User: How can a small helical protein cover a site where greasy side chains, charges and exposed backbone lie close together? The target is a DUF1320 domain-containing protein from Spirochaetota, possibly just one domain of it, and the binder has 78 residues.

Target: MYCQINDLFNQMDSESLKRYAGEAEDTGDEYIGRVESAISKASAEIDGYLLVKYAVPLSVSEKIYPMVVKIAVDFALFNVVSRRGFGKEANEQIIFERYKNGIEYLKKISGFSEQGKNSASSGGLPLIKSPEKMFNDWRGF

Starting binder: SLEQRVPLYLAAAARALRGLVAERGPGDPEVEDKRRSFERIRAYLREGDLEEAYREARSLVRRMPVAERYLRQYLGVQ

Advisor: It has to bury nonpolar surface without stranding polar groups away from water. Every structure and binding outcome here is a computational prediction, not a measurement. Each variant is compared with the template, the best design so far.

User: In the binder's first helix, Pro7 rests on target Gly48 and Tyr49, and Leu8 on target Ala44 and Glu45. Would P7E with L8F strengthen the grip?

Advisor: No, the predicted grip is far weaker, and no reliable pose emerges. A carboxylate at position 7 may be poorly solvated and repelled by target Glu45, though the two changes are not separated.

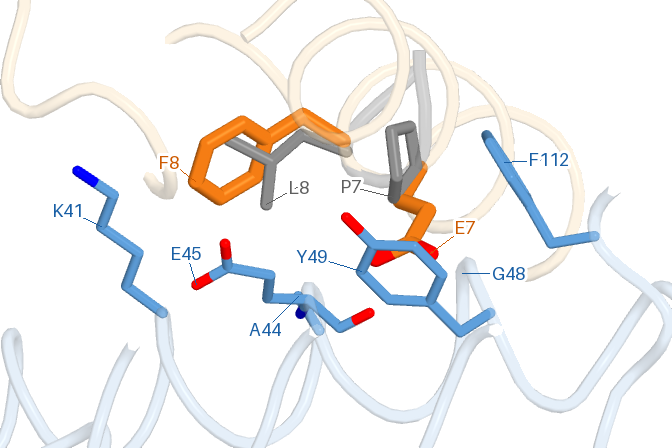
P7E and L8F are overlaid on the earlier pose near target Ala44, Glu45, Gly48 and Tyr49, with old side chains gray, new ones orange and target residues blue. The close-ups each come from a single predicted structure, whose polar contacts are dashed; a bond that most other predictions lack is treated as absent in the text.

User: Binder Gln4 hydrogen-bonds to target Tyr99. Binder Arg18 meets target Phe135, Trp138, Phe141 and the Asp137 backbone, while the binder's loop residue Gly48 grazes target Ser113, Gln115 and Gly116. How does binding shift with Q4N, R18Q and G48V?

Advisor: It shifts sharply downward in the prediction. Asn4 bonds to target Lys107 instead, Gln18 keeps only Phe135, and Val48 presses against Gln115 and Gly116. The binder moves, losing first-helix contacts with target Ala44 and Leu51, perhaps because its loop accommodates valine poorly.

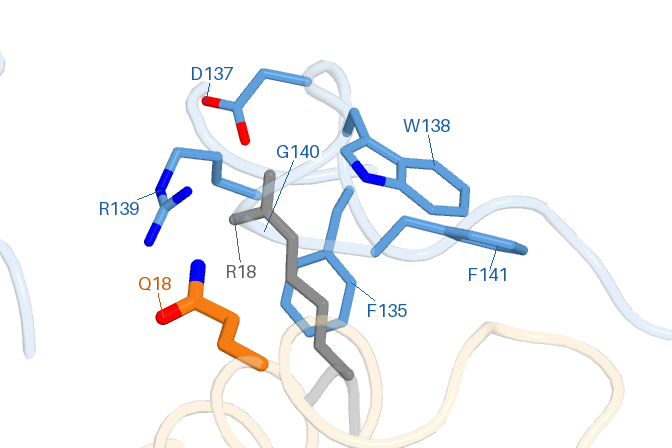
R18Q is shown beside target Phe135, Asp137, Trp138 and Phe141.

User: Binder Tyr74, in the fourth helix, touches target Ala44. If we swap in Y74F, plus G48T at that loop glycine, does the binder hold on differently?

Advisor: Yes, it is predicted to lose much of its hold. Phe74 still meets Ala44 and Thr48 only skims the target, but binder Leu45 loses its backbone hydrogen bond to target Ser113. Both glycine replacements come with large losses, suggesting that this loop needs glycine's backbone freedom.

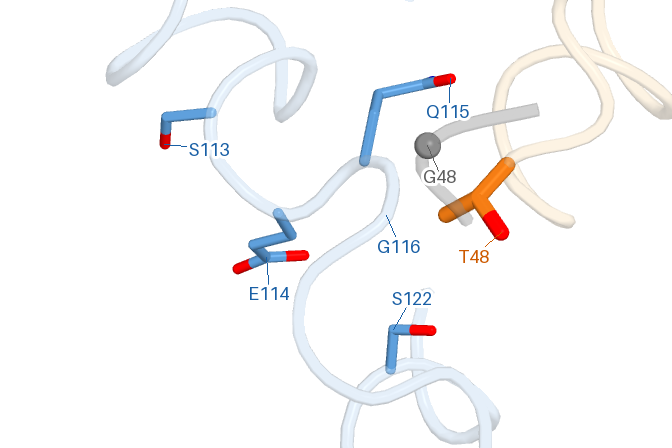
G48T is shown near target Ser113, Glu114, Gln115 and Gly116.

User: Return to binder Pro7, over target Gly48 and Tyr49, and binder Arg18, among the target's C-terminal aromatics. Would you expect P7V with R18Q to help engagement?

Advisor: Yes, it should help, and both changes enter the template. Val7 covers the same residues, while Gln18 leaves the aromatics and brushes target Val56. In the shifted pose, binder Glu3 gains a hydrogen bond to target Tyr49, and binder Arg46 takes over the backbone bond to target Ser113. Valine plausibly offers a compact nonpolar surface while restoring the backbone NH that proline lacks, but neither change earns sole credit.

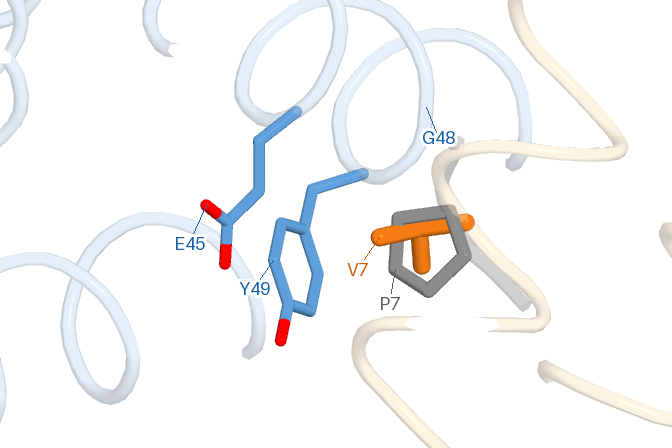
P7V is shown against target Glu45, Gly48 and Tyr49, with the old binder overlaid on the new pose.

User: Binder Val7 now covers target Gly48 and Tyr49. In the second helix, binder Arg42 lies against target Val52 and hydrogen-bonds to the Leu51 and Val52 backbone. Is the V7T, R42E version a better binder than the template?

Advisor: No, it is predicted to be much poorer. Thr7 keeps its place and also reaches target Glu45 and Phe112, but Glu42 hardly meets the target. The likelier cost is at 42, since glutamate cannot donate hydrogen bonds to backbone carbonyls as arginine does.

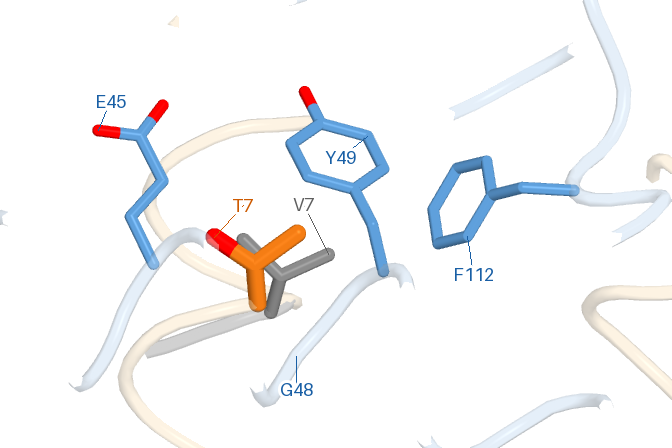
V7T is shown among target Glu45, Gly48, Tyr49 and Phe112.

User: Binder Gln4 bonds to target Tyr99, and binder Leu8 covers target Ala44 and Glu45. Would Q4N with L8T tighten the grip?

Advisor: No, the modelled grip weakens greatly. Asn4 keeps the Tyr99 bond, but Thr8 makes no lasting contact. Threonine is probably too short and polar to replace leucine's cover.

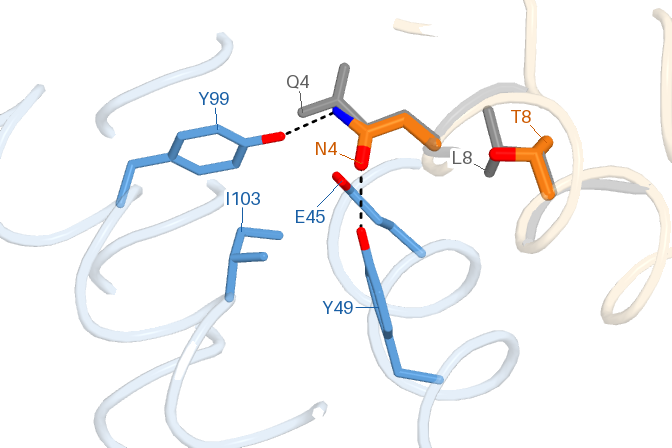
Q4N and L8T are shown near target Glu45, Tyr49, Tyr99 and Ile103.

User: Binder Ala11 and Tyr74 both touch target Ala44, and binder Ala14 touches target Leu51. What happens to binding with A11W, A14I and Y74E?

Advisor: Predicted binding goes down, so the template stands. Trp11 reaches target Ala44 and Asp47, and Ile14 stays on Leu51, but Glu74 merely grazes Lys41 and binder Leu10 loses its contact with target Leu51. The added bulk may disturb neighboring side chains, or the missing ring at 74 may be the cost.

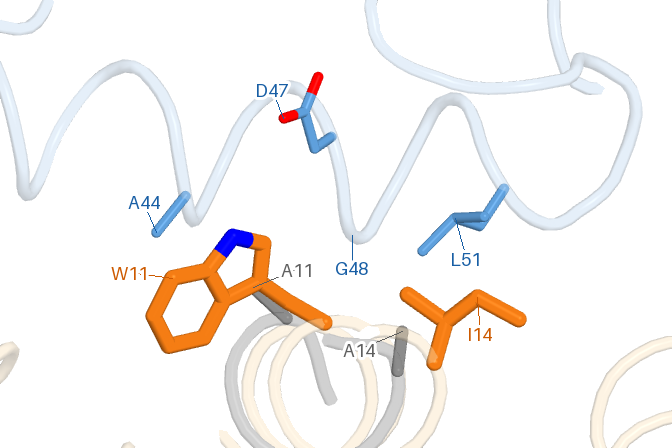
A11W and A14I are shown against target Ala44, Asp47, Gly48 and Leu51.

User: Binder Gln4 meets target Tyr99, binder Val7 meets target Gly48 and Tyr49, and binder Glu47 brushes target Ser113. With Q4E, V7E and E47K, does the hold change?

Advisor: Yes, the predicted hold is far worse, with no trustworthy placement of the binder. This echoes the earlier glutamate at 7 and suggests that the spot resists negative charge, although other changes accompany it both times.

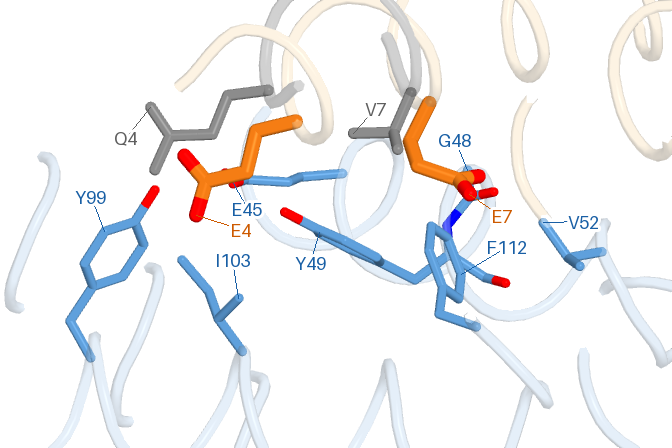
V7E and Q4E are overlaid on the earlier pose near target Glu45, Gly48, Tyr49 and Tyr99.

User: Binder Glu3 bonds to target Tyr49 and forms a salt bridge with Lys107. Binder Ala11 touches target Ala44, and binder Arg46 meets target Val52 and the Ser113 backbone. Should E3Q, A11V and R46E help engagement?

Advisor: No, they are expected to hinder it severely. Gln3 keeps the Tyr49 bond but cannot form the salt bridge. Val11 adds contact with target Leu51, while Glu46 stays on Val52 and loses the Ser113 bond. The lost polar links probably outweigh the extra packing.

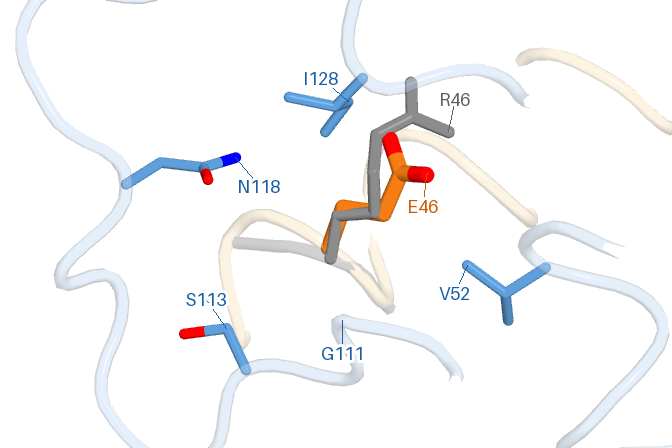
R46E is shown near target Val52, Gly111 and Ser113.

User: Binder Glu3 joins target Tyr49 and Lys107, binder Leu10 rests on target Leu51, and binder Glu47 skims target Ser113. Does E3D with L10V and E47L beat the template?

Advisor: No, it is a far poorer binder in the prediction. Asp3 keeps the salt bridge but loses Tyr49, Val10 still touches Leu51, and Leu47 remains peripheral. The pose moves and binder Ala14 leaves target Leu51. Charge alone seems insufficient at position 3, though shortening position 10 may also hurt.

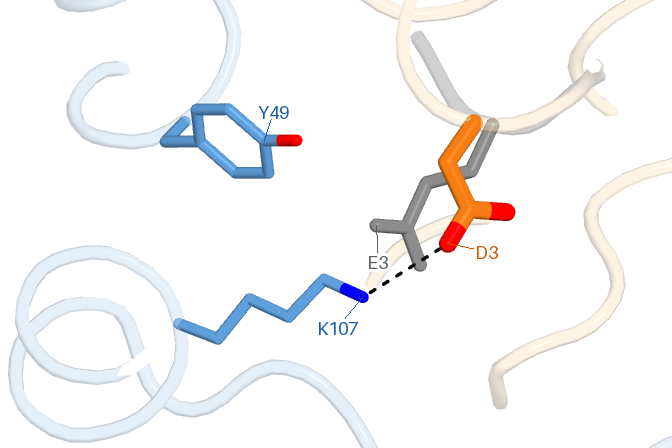
E3D is shown with target Tyr49 and Lys107.

User: Binder Tyr44 has no consistent target contact, while binder Tyr74 touches target Ala44. Would Y44K with Y74P firm up the grip?

Advisor: No, the computed grip is much weaker. Lys44 also stays clear of the target, and Pro74 leaves Ala44, just grazing Lys41 as the pose shifts. Proline may distort the fourth helix, and the lost tyrosines may have supported the binder's own fold.

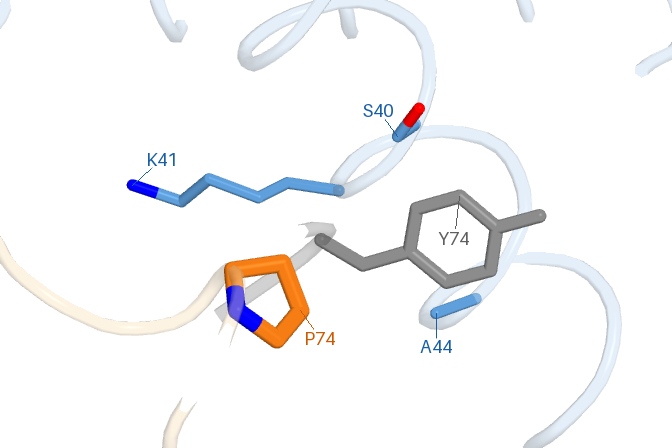
Y74P is shown near target Ser40, Lys41 and Ala44.

User: Binder Val7 sits on target Gly48 and Tyr49, and binder Arg46 on target Val52 and the Ser113 backbone. Which way does binding go with V7F and R46T?

Advisor: Predicted binding drops steeply, and no dependable pose is found. A phenyl ring may be too large for the space over target Gly48, though threonine at 46 could contribute.

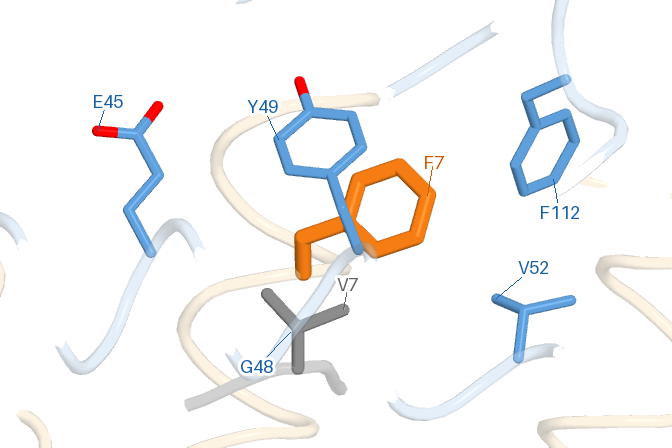
V7F is shown near target Glu45, Gly48, Tyr49, Val52 and Phe112.

User: Binder Phe38 touches target Leu51, binder Glu47 grazes target Ser113, and binder Tyr74 meets target Ala44. Do F38L, E47Q and Y74W alter the hold?

Advisor: Not really; the modelled hold is about the same, and the template is kept. Leu38 loses steady contact, Gln47 stays marginal, and Trp74 covers both Lys41 and Ala44 of the target. These positions may be tolerant, or a gain may offset a loss.

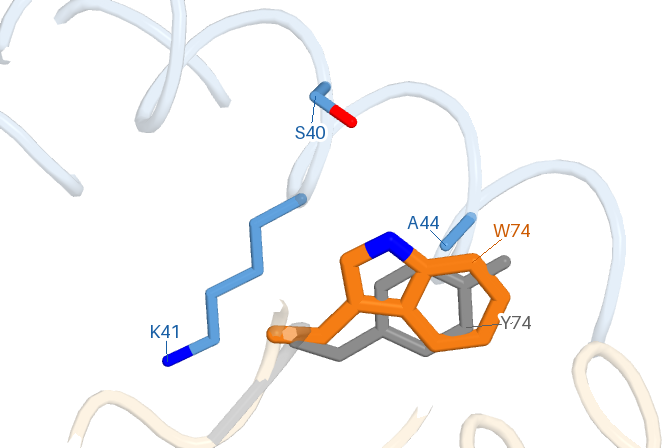
Y74W is shown beside target Ser40, Lys41 and Ala44.

User: Binder Glu3 engages target Tyr49 and Lys107, and binder Gln4 engages target Tyr99. Would you expect E3Q with Q4N to aid engagement?

Advisor: No, it should hinder engagement. Gln3 retains the Tyr49 bond, and Asn4 bonds to target Glu45 as well as Tyr99, but the Lys107 salt bridge is gone. Neutral hydrogen bonds apparently do not replace it, although asparagine at 4 also appears only in variants that fare worse.

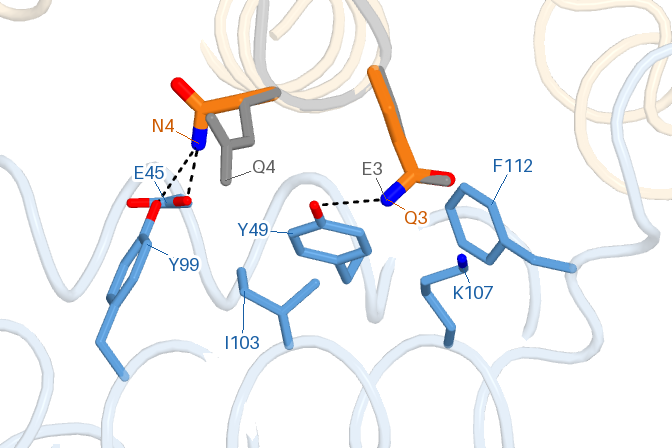
E3Q and Q4N are shown near target Glu45, Tyr49, Tyr99 and Lys107.

User: Binder Leu8 covers target Ala44 and Glu45, binder Leu10 touches target Leu51, and binder Leu45 meets target Val52 and Phe112. Is the L8F, L10F, L45V version better than the template?

Advisor: Yes, it is predicted to bind better, and all three changes are carried forward. Phe8 extends to target Lys41, Phe10 stays on Leu51, and Val45 keeps its neighbors while taking the Ser113 backbone bond from binder Arg46. The pose adjusts, bringing binder Glu3 and Val7 against target Phe112. Broader nonpolar cover may explain the gain, though no change is isolated. Phe8's presence here also points to P7E as the trouble in their earlier pairing.

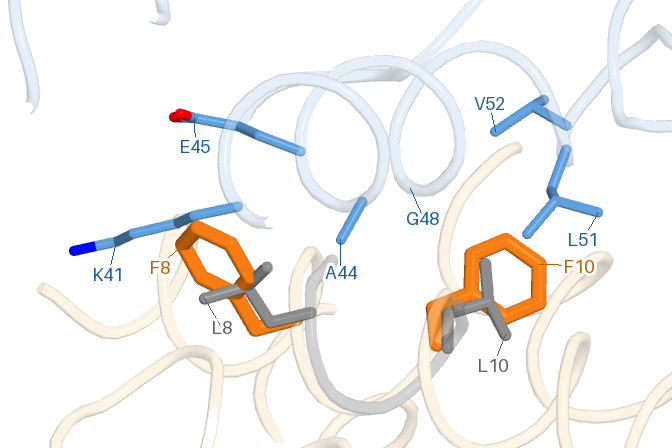
L8F and L10F are shown against target Lys41, Ala44, Glu45 and Leu51.

User: Binder Glu3 now contacts target Tyr49, Lys107 and Phe112, with the like charge of Glu114 nearby. Binder Val7 meets target Glu45, Gly48, Tyr49 and Phe112. Would E3W with V7Y strengthen the grip?

Advisor: No, the predicted grip weakens greatly. Trp3 spreads over target Gly48, Tyr49, Phe112 and Leu125 but gives up the salt bridge, and Tyr7 moves to Ala44 and Glu45. Binder Arg42 and Val45 both lose their packing against target Val52, so the large rings probably push the binder out of register.

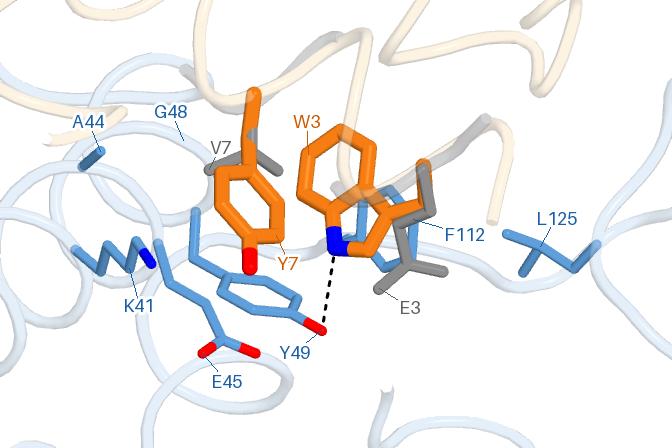
E3W and V7Y are shown among target Ala44, Glu45, Gly48, Tyr49, Phe112 and Leu125.

User: Which design comes out best overall, and what does this target want?

Advisor: The best carries P7V, L8F, L10F, R18Q and L45V. It is predicted to bind far better than the start, with a confidently modelled interface.

Final binder: SLEQRVVFYFAAAARALQGLVAERGPGDPEVEDKRRSFERIRAYVREGDLEEAYREARSLVRRMPVAERYLRQYLGVQ

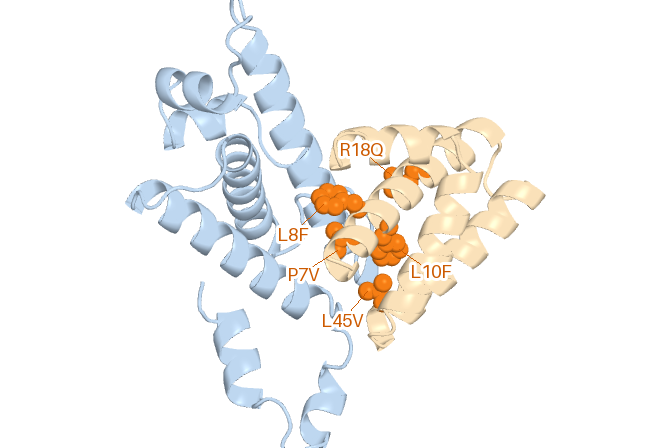
The final complex shows the target in pale blue and the binder in pale orange, with side chains that differ from the start as orange spheres.

The predictions favor a nonpolar face on the binder's first helix: compact valine at 7 over target Gly48 and Tyr49, phenylalanine at 8 across target Lys41, Ala44 and Glu45, phenylalanine at 10 on target Leu51, and alanines at 11 and 14. Binder Val45 and Leu50 cover target Phe112, and binder Tyr74 touches target Ala44.

Around that face, they favor glutamate at binder position 3, which reaches both target Tyr49 and Lys107, and glutamine at 4 for target Tyr99. Binder Arg42, Val45 and Arg46 bond to the target backbone at Leu51, Ser113 and Val52, respectively. Arg18's contacts with the target's C-terminal aromatics appear dispensable.

Since changes always come in groups, the warnings are inferences. The predictions disfavor negative charge or large rings at binder position 7, a short polar residue at 8, neutralizing or shortening Glu3, reversing the charge at 42 or 46, branched residues in place of the binder's Gly48, and proline at 74.